Designing a minibinder against a bacterial 2-isopropylmalate synthase

An arginine near the very end of the target chain marks one edge of this binding site, its long, positively charged side chain standing beside a helical surface rich in alanines. The target is a bacterial 2-isopropylmalate synthase, possibly just one domain of it, and the binder is a 63-residue protein with three helices. All structures and outcomes here are computed, and none has been confirmed by experiment.

Target sequence: MRLRLELEATGGNTAGFRIPDEVVEQLGAGRRPPVVASVGEHTWRSSIARMGDAFWLGVSKENRDLAGVEAGQVLDLEVTVDDAPRTVEPPAELAAALESDPTLAAAWARLAPSHQKEWARSIEDAKKPETRAARVGKAITALRG

Starting binder sequence: SPDRELARRIAEALRPEENAERLALAFLDAYFRREARRGGRDEREYERRREEAERAVREYFSQ

The predicted pose of the binder on its target:
Amino acid sequence: MRLRLELEATGGNTAGFRIPDEVVEQLGAGRRPPVVASVGEHTWRSSIARMGDAFWLGVSKENRDLAGVEAGQVLDLEVTVDDAPRTVEPPAELAAALESDPTLAAAWARLAPSHQKEWARSIEDAKKPETRAARVGKAITALRG
Amino acid sequence: SPDRELARRIAEALRPEENAERLALAFLDAYFRREARRGGRDEREYERRREEAERAVREYFSQ
Repeated sequence: MRLRLELEATGGNTAGFRIPDEVVEQLGAGRRPPVVASVGEHTWRSSIARMGDAFWLGVSKENRDLAGVEAGQVLDLEVTVDDAPRTVEPPAELAAALESDPTLAAAWARLAPSHQKEWARSIEDAKKPETRAARVGKAITALRG
Repeated sequence: SPDRELARRIAEALRPEENAERLALAFLDAYFRREARRGGRDEREYERRREEAERAVREYFSQ
């Protein structure tokens, strides 16, 4: 779906596209649709979220830099529903273990996102590194089992 | 050394896992990389600390 929209400053160092309600309805993926967005040759994954009275597609500083855009520009935005299974990014120490073992990486990708989030939170909440290591080990055992 | 003691605790925590030595070394690499970024400290200092910790992991699993 292609839209011509202004990239608006949304406060502080943030910016985003205001997405019309009818576009969110036409996407047909609920009120917080996961999307693939493109401006020019830059493509990224994001979500549209309701904030106040409007839906917004926020554009991070990194994505603005990569797309070569800034707030105040009227841009051609292409938005499609992201049909890929949603995955949660694993904490760095778990990610390192997954990178070294493709079987574990595949098992992680097959976990429901809620379970991925629970493991990530458990590992990130550990204050001591040895506790975090033990929780990484528990996650790995669960992935194998 | 605090780094060596930390490495032993991490190795002990991961010991039950398949390929525990490899996991401990990967864990330490990610841990020290994140600590260097978070602290804004000298990367060469963190590299030396990481190498010392890795030696302690290898010693732990060689015993």

Residues numbered above 63 always belong to the target. That arginine is R144, and it meets the loop after the binder's first helix, where E18 forms a salt bridge with it and E17 hydrogen-bonds to T141. The first helix lies across the target's P129, E130, A133 and A134. The second covers the stretch from A92 to S100 and also reaches A133, V136 and I140. Each variant is built on the best design so far and compared with it.

R22Y+A30L: predicted binding deteriorates versus the starting design. In the binder's second helix, Y22 rests against the target's S100 but gives up the arginine's hydrogen bond to that residue's backbone. L30 touches A92 and E93, just as the alanine does, so its bulk finds no new partner. The binder's E17 also shifts, trading G137 and T141 for I140 and R144. Either edit could be responsible, and neither is kept.

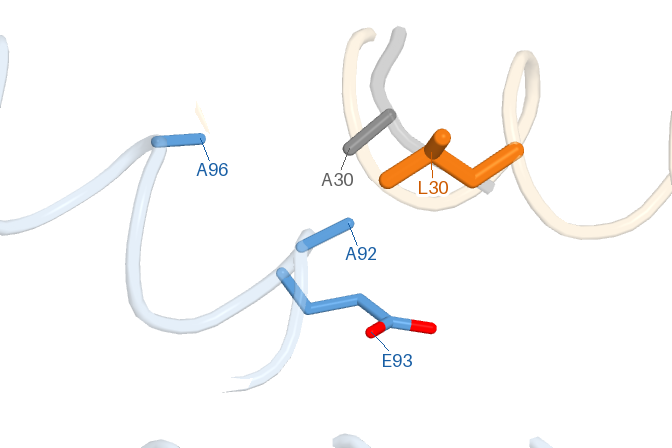
A30L beside the target's A92, E93 and A96, with the old side chain in gray, the new one in orange and target residues in blue. The close-ups each come from a single predicted structure, whose polar contacts are dashed; the description keeps to bonds found in a majority of the models.

E17Q in the binder, compared with the starting design, produces tighter predicted binding. This loop residue keeps its contact with G137 and its hydrogen bond to T141, and adds a hydrogen bond to the G137 backbone and packing against I140. An amide can donate to a backbone carbonyl, which a carboxylate cannot, and an uncharged group probably sits more comfortably beside an isoleucine. E17Q is carried forward.

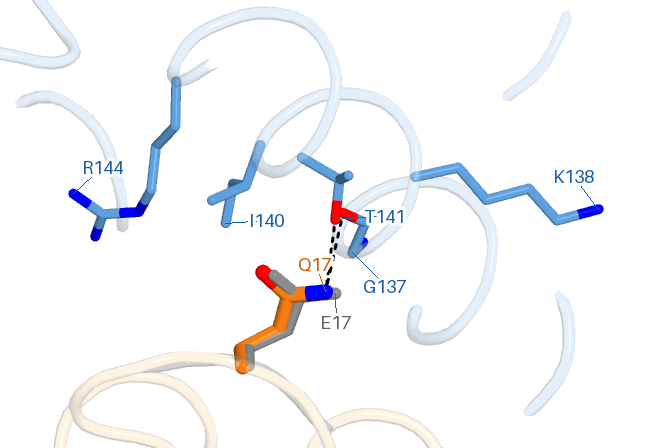
E17Q among the target's G137, I140, T141 and R144.

Once L14H+E18Q+A26M is introduced, the binder becomes a much weaker one in the prediction. H14 still touches the target's A133, but Q18 loses the salt bridge and only grazes R144. M26 spreads from A96 onto A97 and S100, while the binder's I10 loses P129. A long methionine may hold the helices apart where alanine lets them approach, though the three edits cannot be separated. All are dropped.

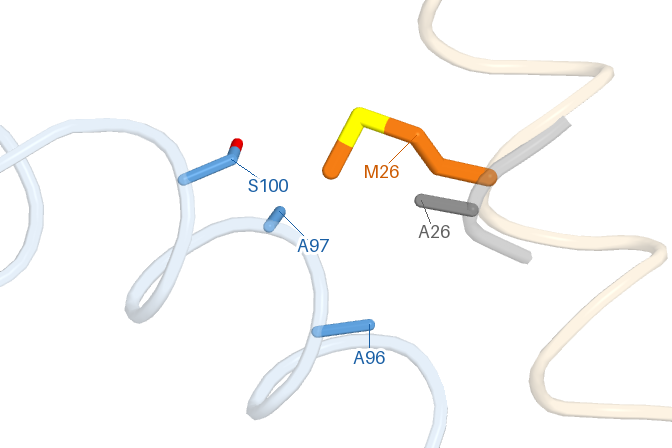
A26M with the target's A96, A97 and S100.

In terms of binding the target, E18Y+L23R is predicted to make the binder inferior to the best design so far. Y18 lies against R144 without the salt bridge. L23, which packs on A97 and I140, becomes an arginine that leaves A97, hydrogen-bonds to T141 and the G137 backbone, and brings its charge close to R144. The new bonds apparently do not repay the lost nonpolar packing, and the binder's A26 slips off A96 too. The pair is discarded.

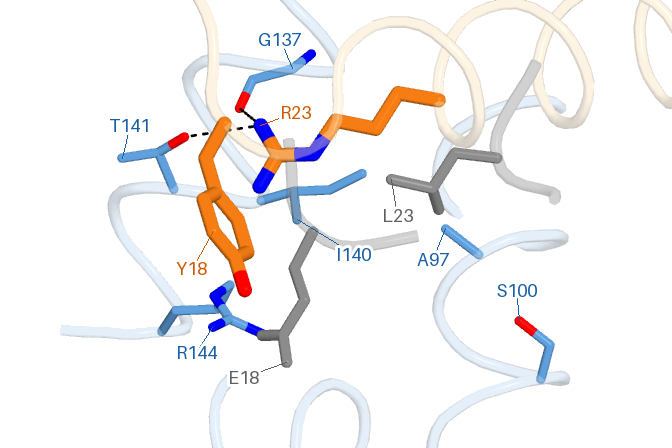
L23R and E18Y near the target's A97, I140, T141 and R144.

If R9A+A30H+R34N is introduced, the computed verdict for binding is impairment. A9 still touches the target's E130, and H30 still touches A92 and E93. N34, however, has no lasting contact, whereas the arginine forms a salt bridge with E93. Along the same binder helix, L23 loses I140, A26 loses A96, and F27 exchanges V136 for P129. The missing bridge or a bulkier residue 30 could unsettle this helix, and the variant is set aside.

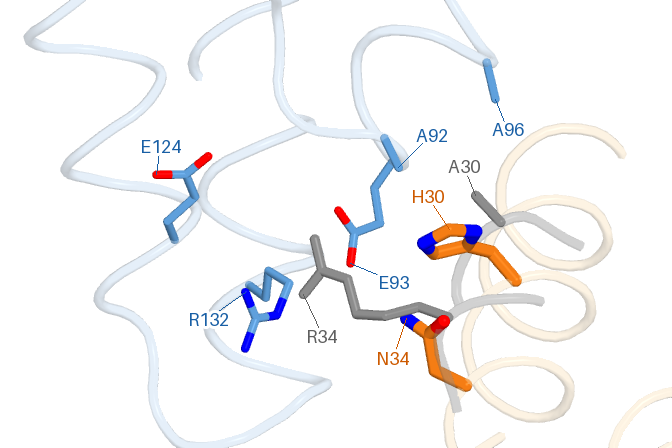
A30H and R34N with the target's A92, E93 and R132.

Our model estimates that R9Y+A26Y greatly diminishes binding. Y9 touches the target's E130 as the arginine does, though without a positive charge to complement it. Y26 leaves A96 and meets S100 instead. As with methionine, a large residue 26 accompanies a large loss, which suggests there is little room here, although neither substitution is tested alone. Both edits are dropped.

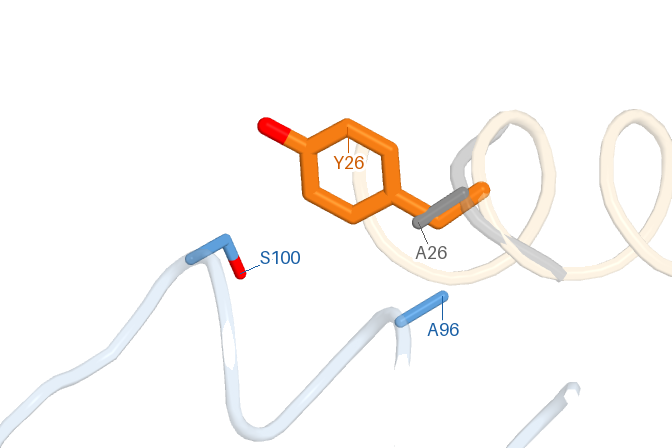
A26Y next to the target's A96 and S100.

A20P: predicted binding holds steady versus the best design so far. Residue 20 sits early in the binder's second helix, and neither side chain has a consistent contact with the target. Proline is often tolerated in a helix's first turn, which may be why it costs so little, even though the binder's Q17 loses touch with I140. The edit is not adopted.

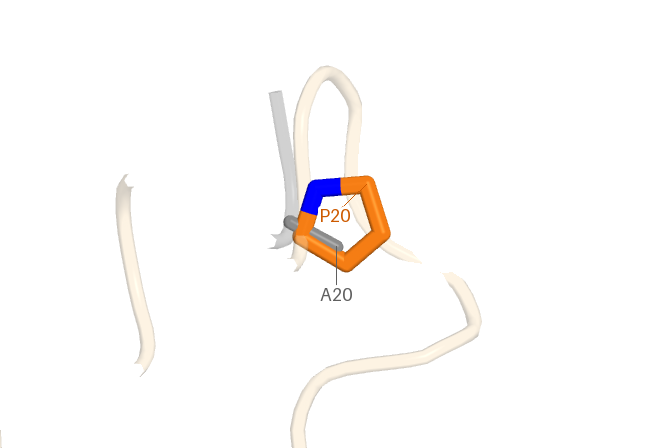
A20P, with no target residue close enough to be drawn.

E47D in the binder, compared with the best design so far, produces roughly equivalent predicted binding. The edit shortens an acidic side chain in the third helix, and neither version engages the target. With the charge and the interface unchanged, little effect is to be expected. E47 stays.

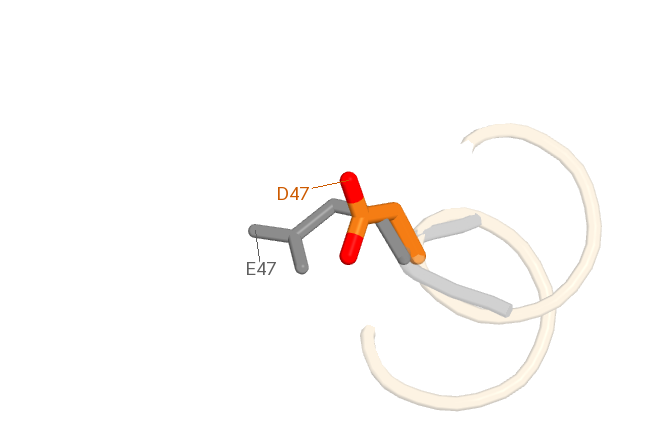
E47D, with no target residue near enough to appear.

Once E18R is introduced, the binder becomes neither appreciably tighter nor weaker in the prediction. The salt bridge to the target's R144 gives way to two positive charges close together. That so drastic a change is tolerated suggests the bridge contributes little, perhaps because water screens charges at the rim of an interface. It also makes residue 18 a less likely cause of the earlier losses. The best design so far keeps E18.

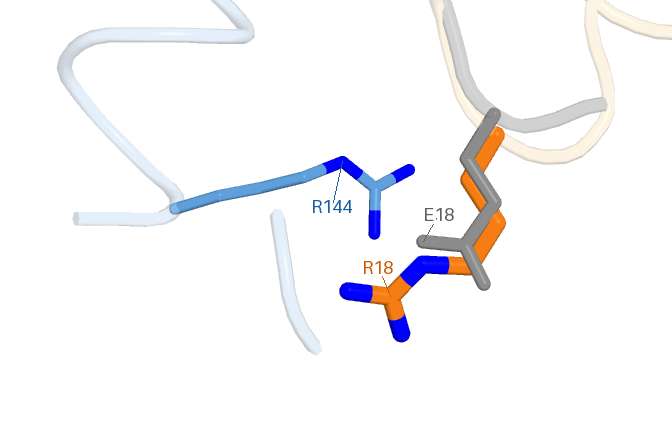
E18R beside the target's R144.

In terms of binding the target, A13V is expected to leave the binder on par with the best design so far. In the first helix, valine covers the same A133 and A134 as alanine. Elsewhere in the binder, I10 picks up E130 and E18 packs against R144, while Q17 loses I140. There seems to be room for a branched side chain, but valine brings no clear gain and is not kept.

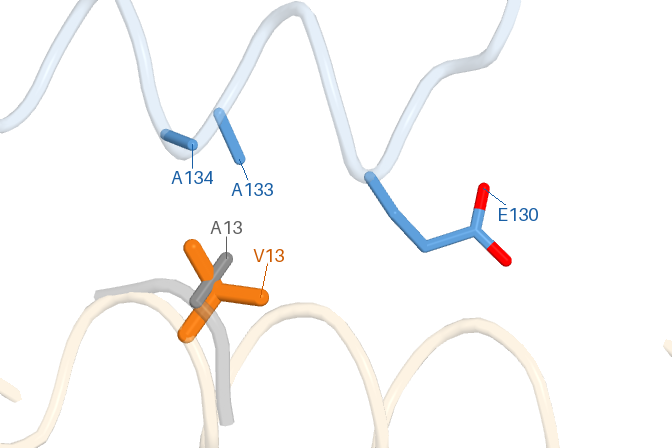
A13V with the target's E130, A133 and A134.

If L14P+R34K is introduced, the computed verdict for binding is severe impairment. The binder's L14 normally touches A133 and its R34 pairs with E93, but this variant cannot be placed on the target reliably, so its contacts are unknown. Lysine preserves the charge, whereas proline removes a backbone hydrogen-bond donor late in the first helix. That makes L14P the likelier suspect, and both edits are rejected.

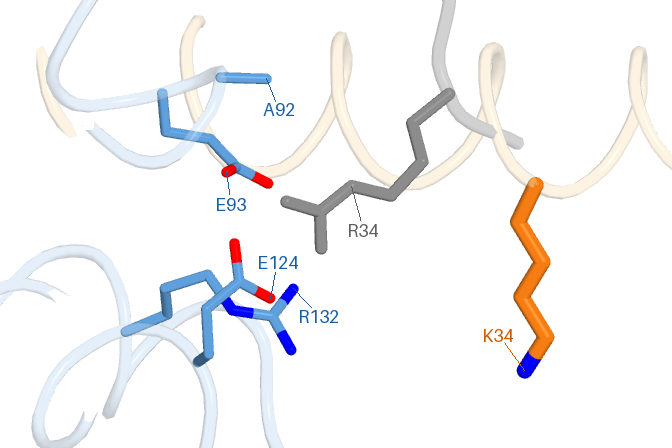
R34K near the target's E93 and R132, with the variant laid onto the earlier design's pose.

Our model estimates that E18K+F27N sharply diminishes binding. K18 hardly reaches R144, but the tolerance of arginine there points toward the other edit. The binder's F27 spans E93, R132, A133 and V136, linking two target helices, and the small, polar asparagine retains only E93. Its neighbors A26 and A30 lose A96 and A92, respectively. The ring appears to anchor the middle of the interface, and the variant is dropped.

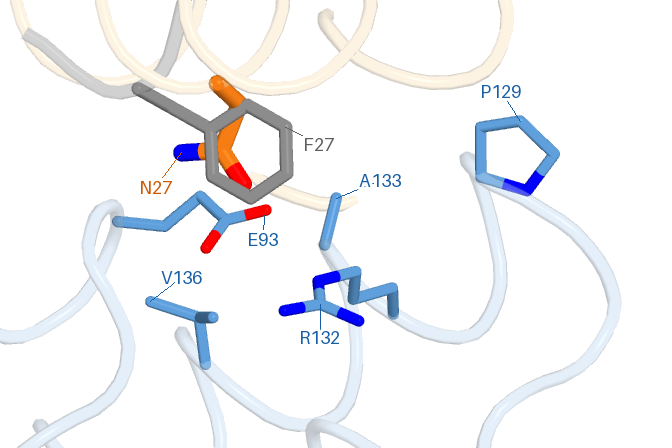
F27N with the target's E93, R132, A133 and V136.

I10Q+A13V+Q17I: predicted binding deteriorates versus the best design so far. The binder settles in a different pose. Q10 lacks the isoleucine's packing on P129 and A133, V13 no longer holds the target, and I17 exchanges the glutamine's contacts for a backbone hydrogen bond to R144. Since A13V is harmless alone, a polar residue 10 is a plausible cause, though Q17I may contribute. None is retained.

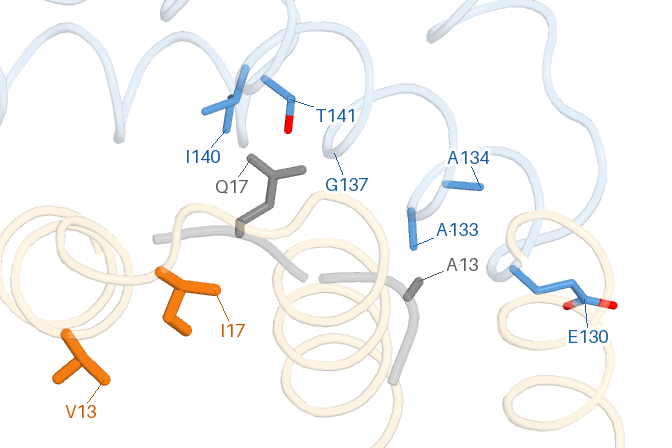
Q17I and A13V with the target's A133, A134, G137, I140 and T141.

A13I+R22Y+L23S in the binder, compared with the best design so far, produces far looser predicted binding. I13 adds the target's E130 to the alanine's A133 and A134. Y22 again replaces a hydrogen bond to S100 with simple packing, and S23 falls away from both A97 and I140. Serine is probably too short and polar to fill the leucine's place. The set is discarded.

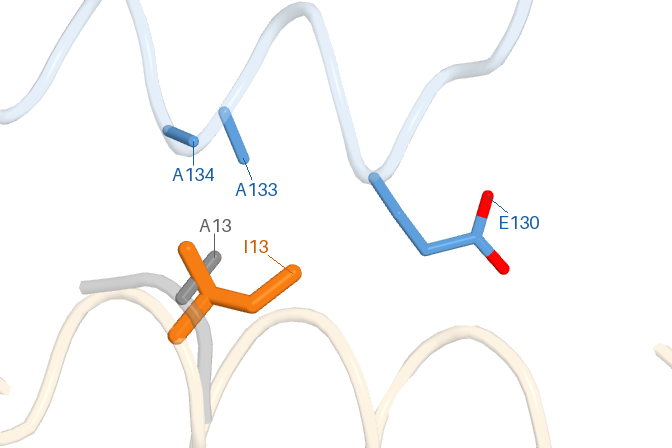
A13I against the target's E130, A133 and A134.

Once A13I+E54K+Y60L is introduced, the binder becomes a tighter one in the prediction. I13 again covers E130, A133 and A134, now with the second helix unedited. The binder's L6 and I10 also gain E130, and E18 packs against R144. Residues 54 and 60, in the third helix, stay clear of the target before and after. A better seated first helix is the natural explanation, although indirect help from the distant edits cannot be excluded. All three are carried forward.

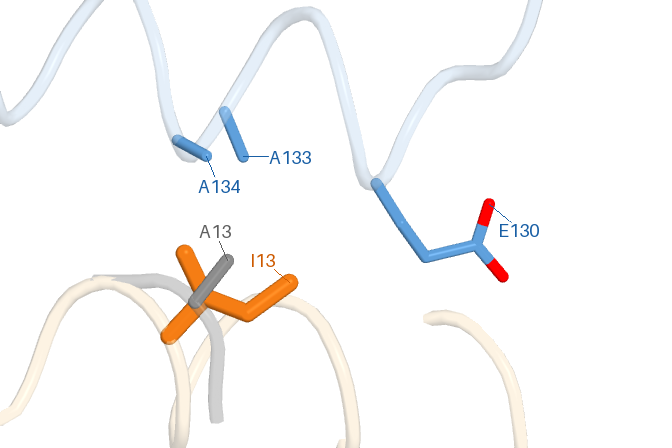
A13I and the target's nearby E130, A133 and A134.

In terms of binding the target, Q17H+E18M+L23H is predicted to make the binder far inferior to the best design so far. H17 keeps the hydrogen bond to the G137 backbone but loses the one to T141, and M18 scarcely meets R144. H23 touches A97 and I140, as leucine does. These contacts do not fully explain so large a drop, though a polar ring may fit poorly in the leucine's nonpolar niche. The edits are dropped.

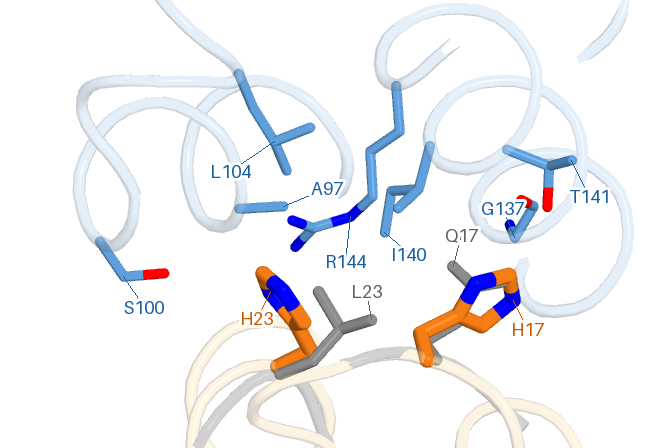
Q17H and L23H among the target's A97, G137, I140 and T141.

If R22Y+L23K+F27Y is introduced, the computed verdict for binding is a large impairment. No dependable pose emerges, so only the old contacts are known: the binder's R22 on S100, L23 on A97 and I140, and F27 on E93, R132, A133 and V136. Burying a lysine charge and a tyrosine hydroxyl there could be costly, but the blame cannot be apportioned. The variant is rejected.

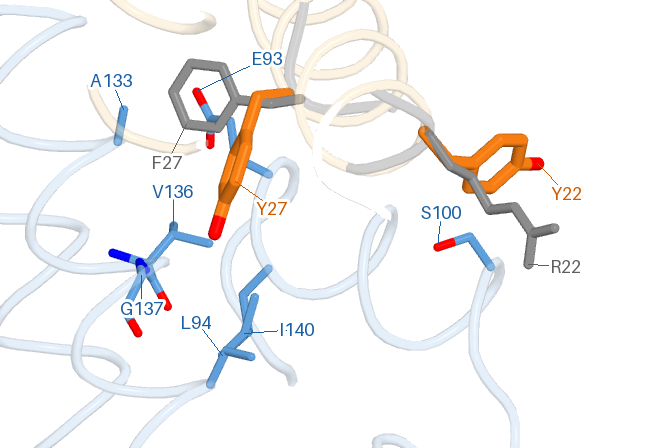
F27Y and R22Y near the target's E93, S100, A133 and V136, with the variant laid onto the earlier design's pose.

Our model estimates that Q17L+E18R boosts binding. L17 gives up the hydrogen bonds to G137 and T141 and keeps the packing on I140, now with a wholly nonpolar side chain. R18 loses the salt bridge, yet lies against R144 and forms a backbone hydrogen bond with it despite their like charges. E18R alone makes little difference in an earlier background, so the gain may come from leucine or from the pair reseating the loop. Both are kept.

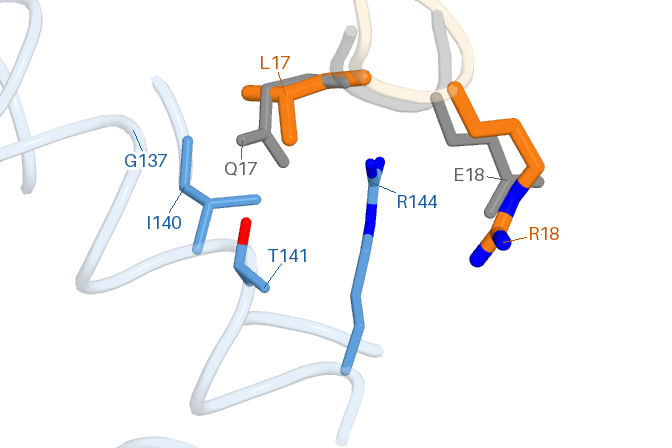
Q17L and E18R with the target's G137, I140, T141 and R144, with the old binder laid onto the new pose.

This variant is the best overall. It differs from the start by A13I+E17L+E18R+E54K+Y60L, is predicted to bind far better, and has a confidently modelled interface.

Final binder sequence: SPDRELARRIAEILRPLRNAERLALAFLDAYFRREARRGGRDEREYERRREEAKRAVRELFSQ

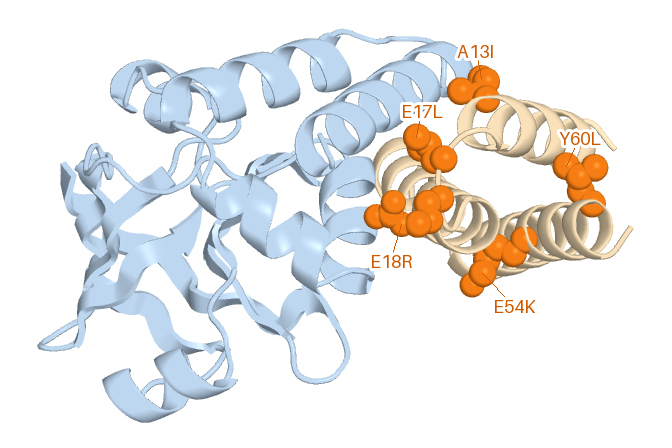
The final complex, with the target in pale blue, the binder in pale orange and side chains that differ from the start as orange spheres.

The predictions favor a binder that covers this target's alanine-rich surface with well-fitted nonpolar side chains. In the second helix, that means phenylalanine at 27 against A133 and V136, leucine at 23 between A97 and I140, and small residues at 26 and 30, facing A96 and A92. In the first helix, it means isoleucines at 10 and 13 over P129, E130, A133 and A134. In the loop, an uncharged residue 17 beside I140 is favored, with leucine and R18 the best pairing tried, while a salt bridge to R144 appears dispensable. Around the edge, the binder's R9 and R34 pair with E130 and E93, and its R22 meets S100.

The predictions disfavor polar or charged replacements at binder positions 10, 23 and 27, bulk at 26 and 30, tyrosine at 22 and proline at 14. Each of these warnings comes from variants with several edits, so the firmest are those that recur, as at 23, 26 and 27.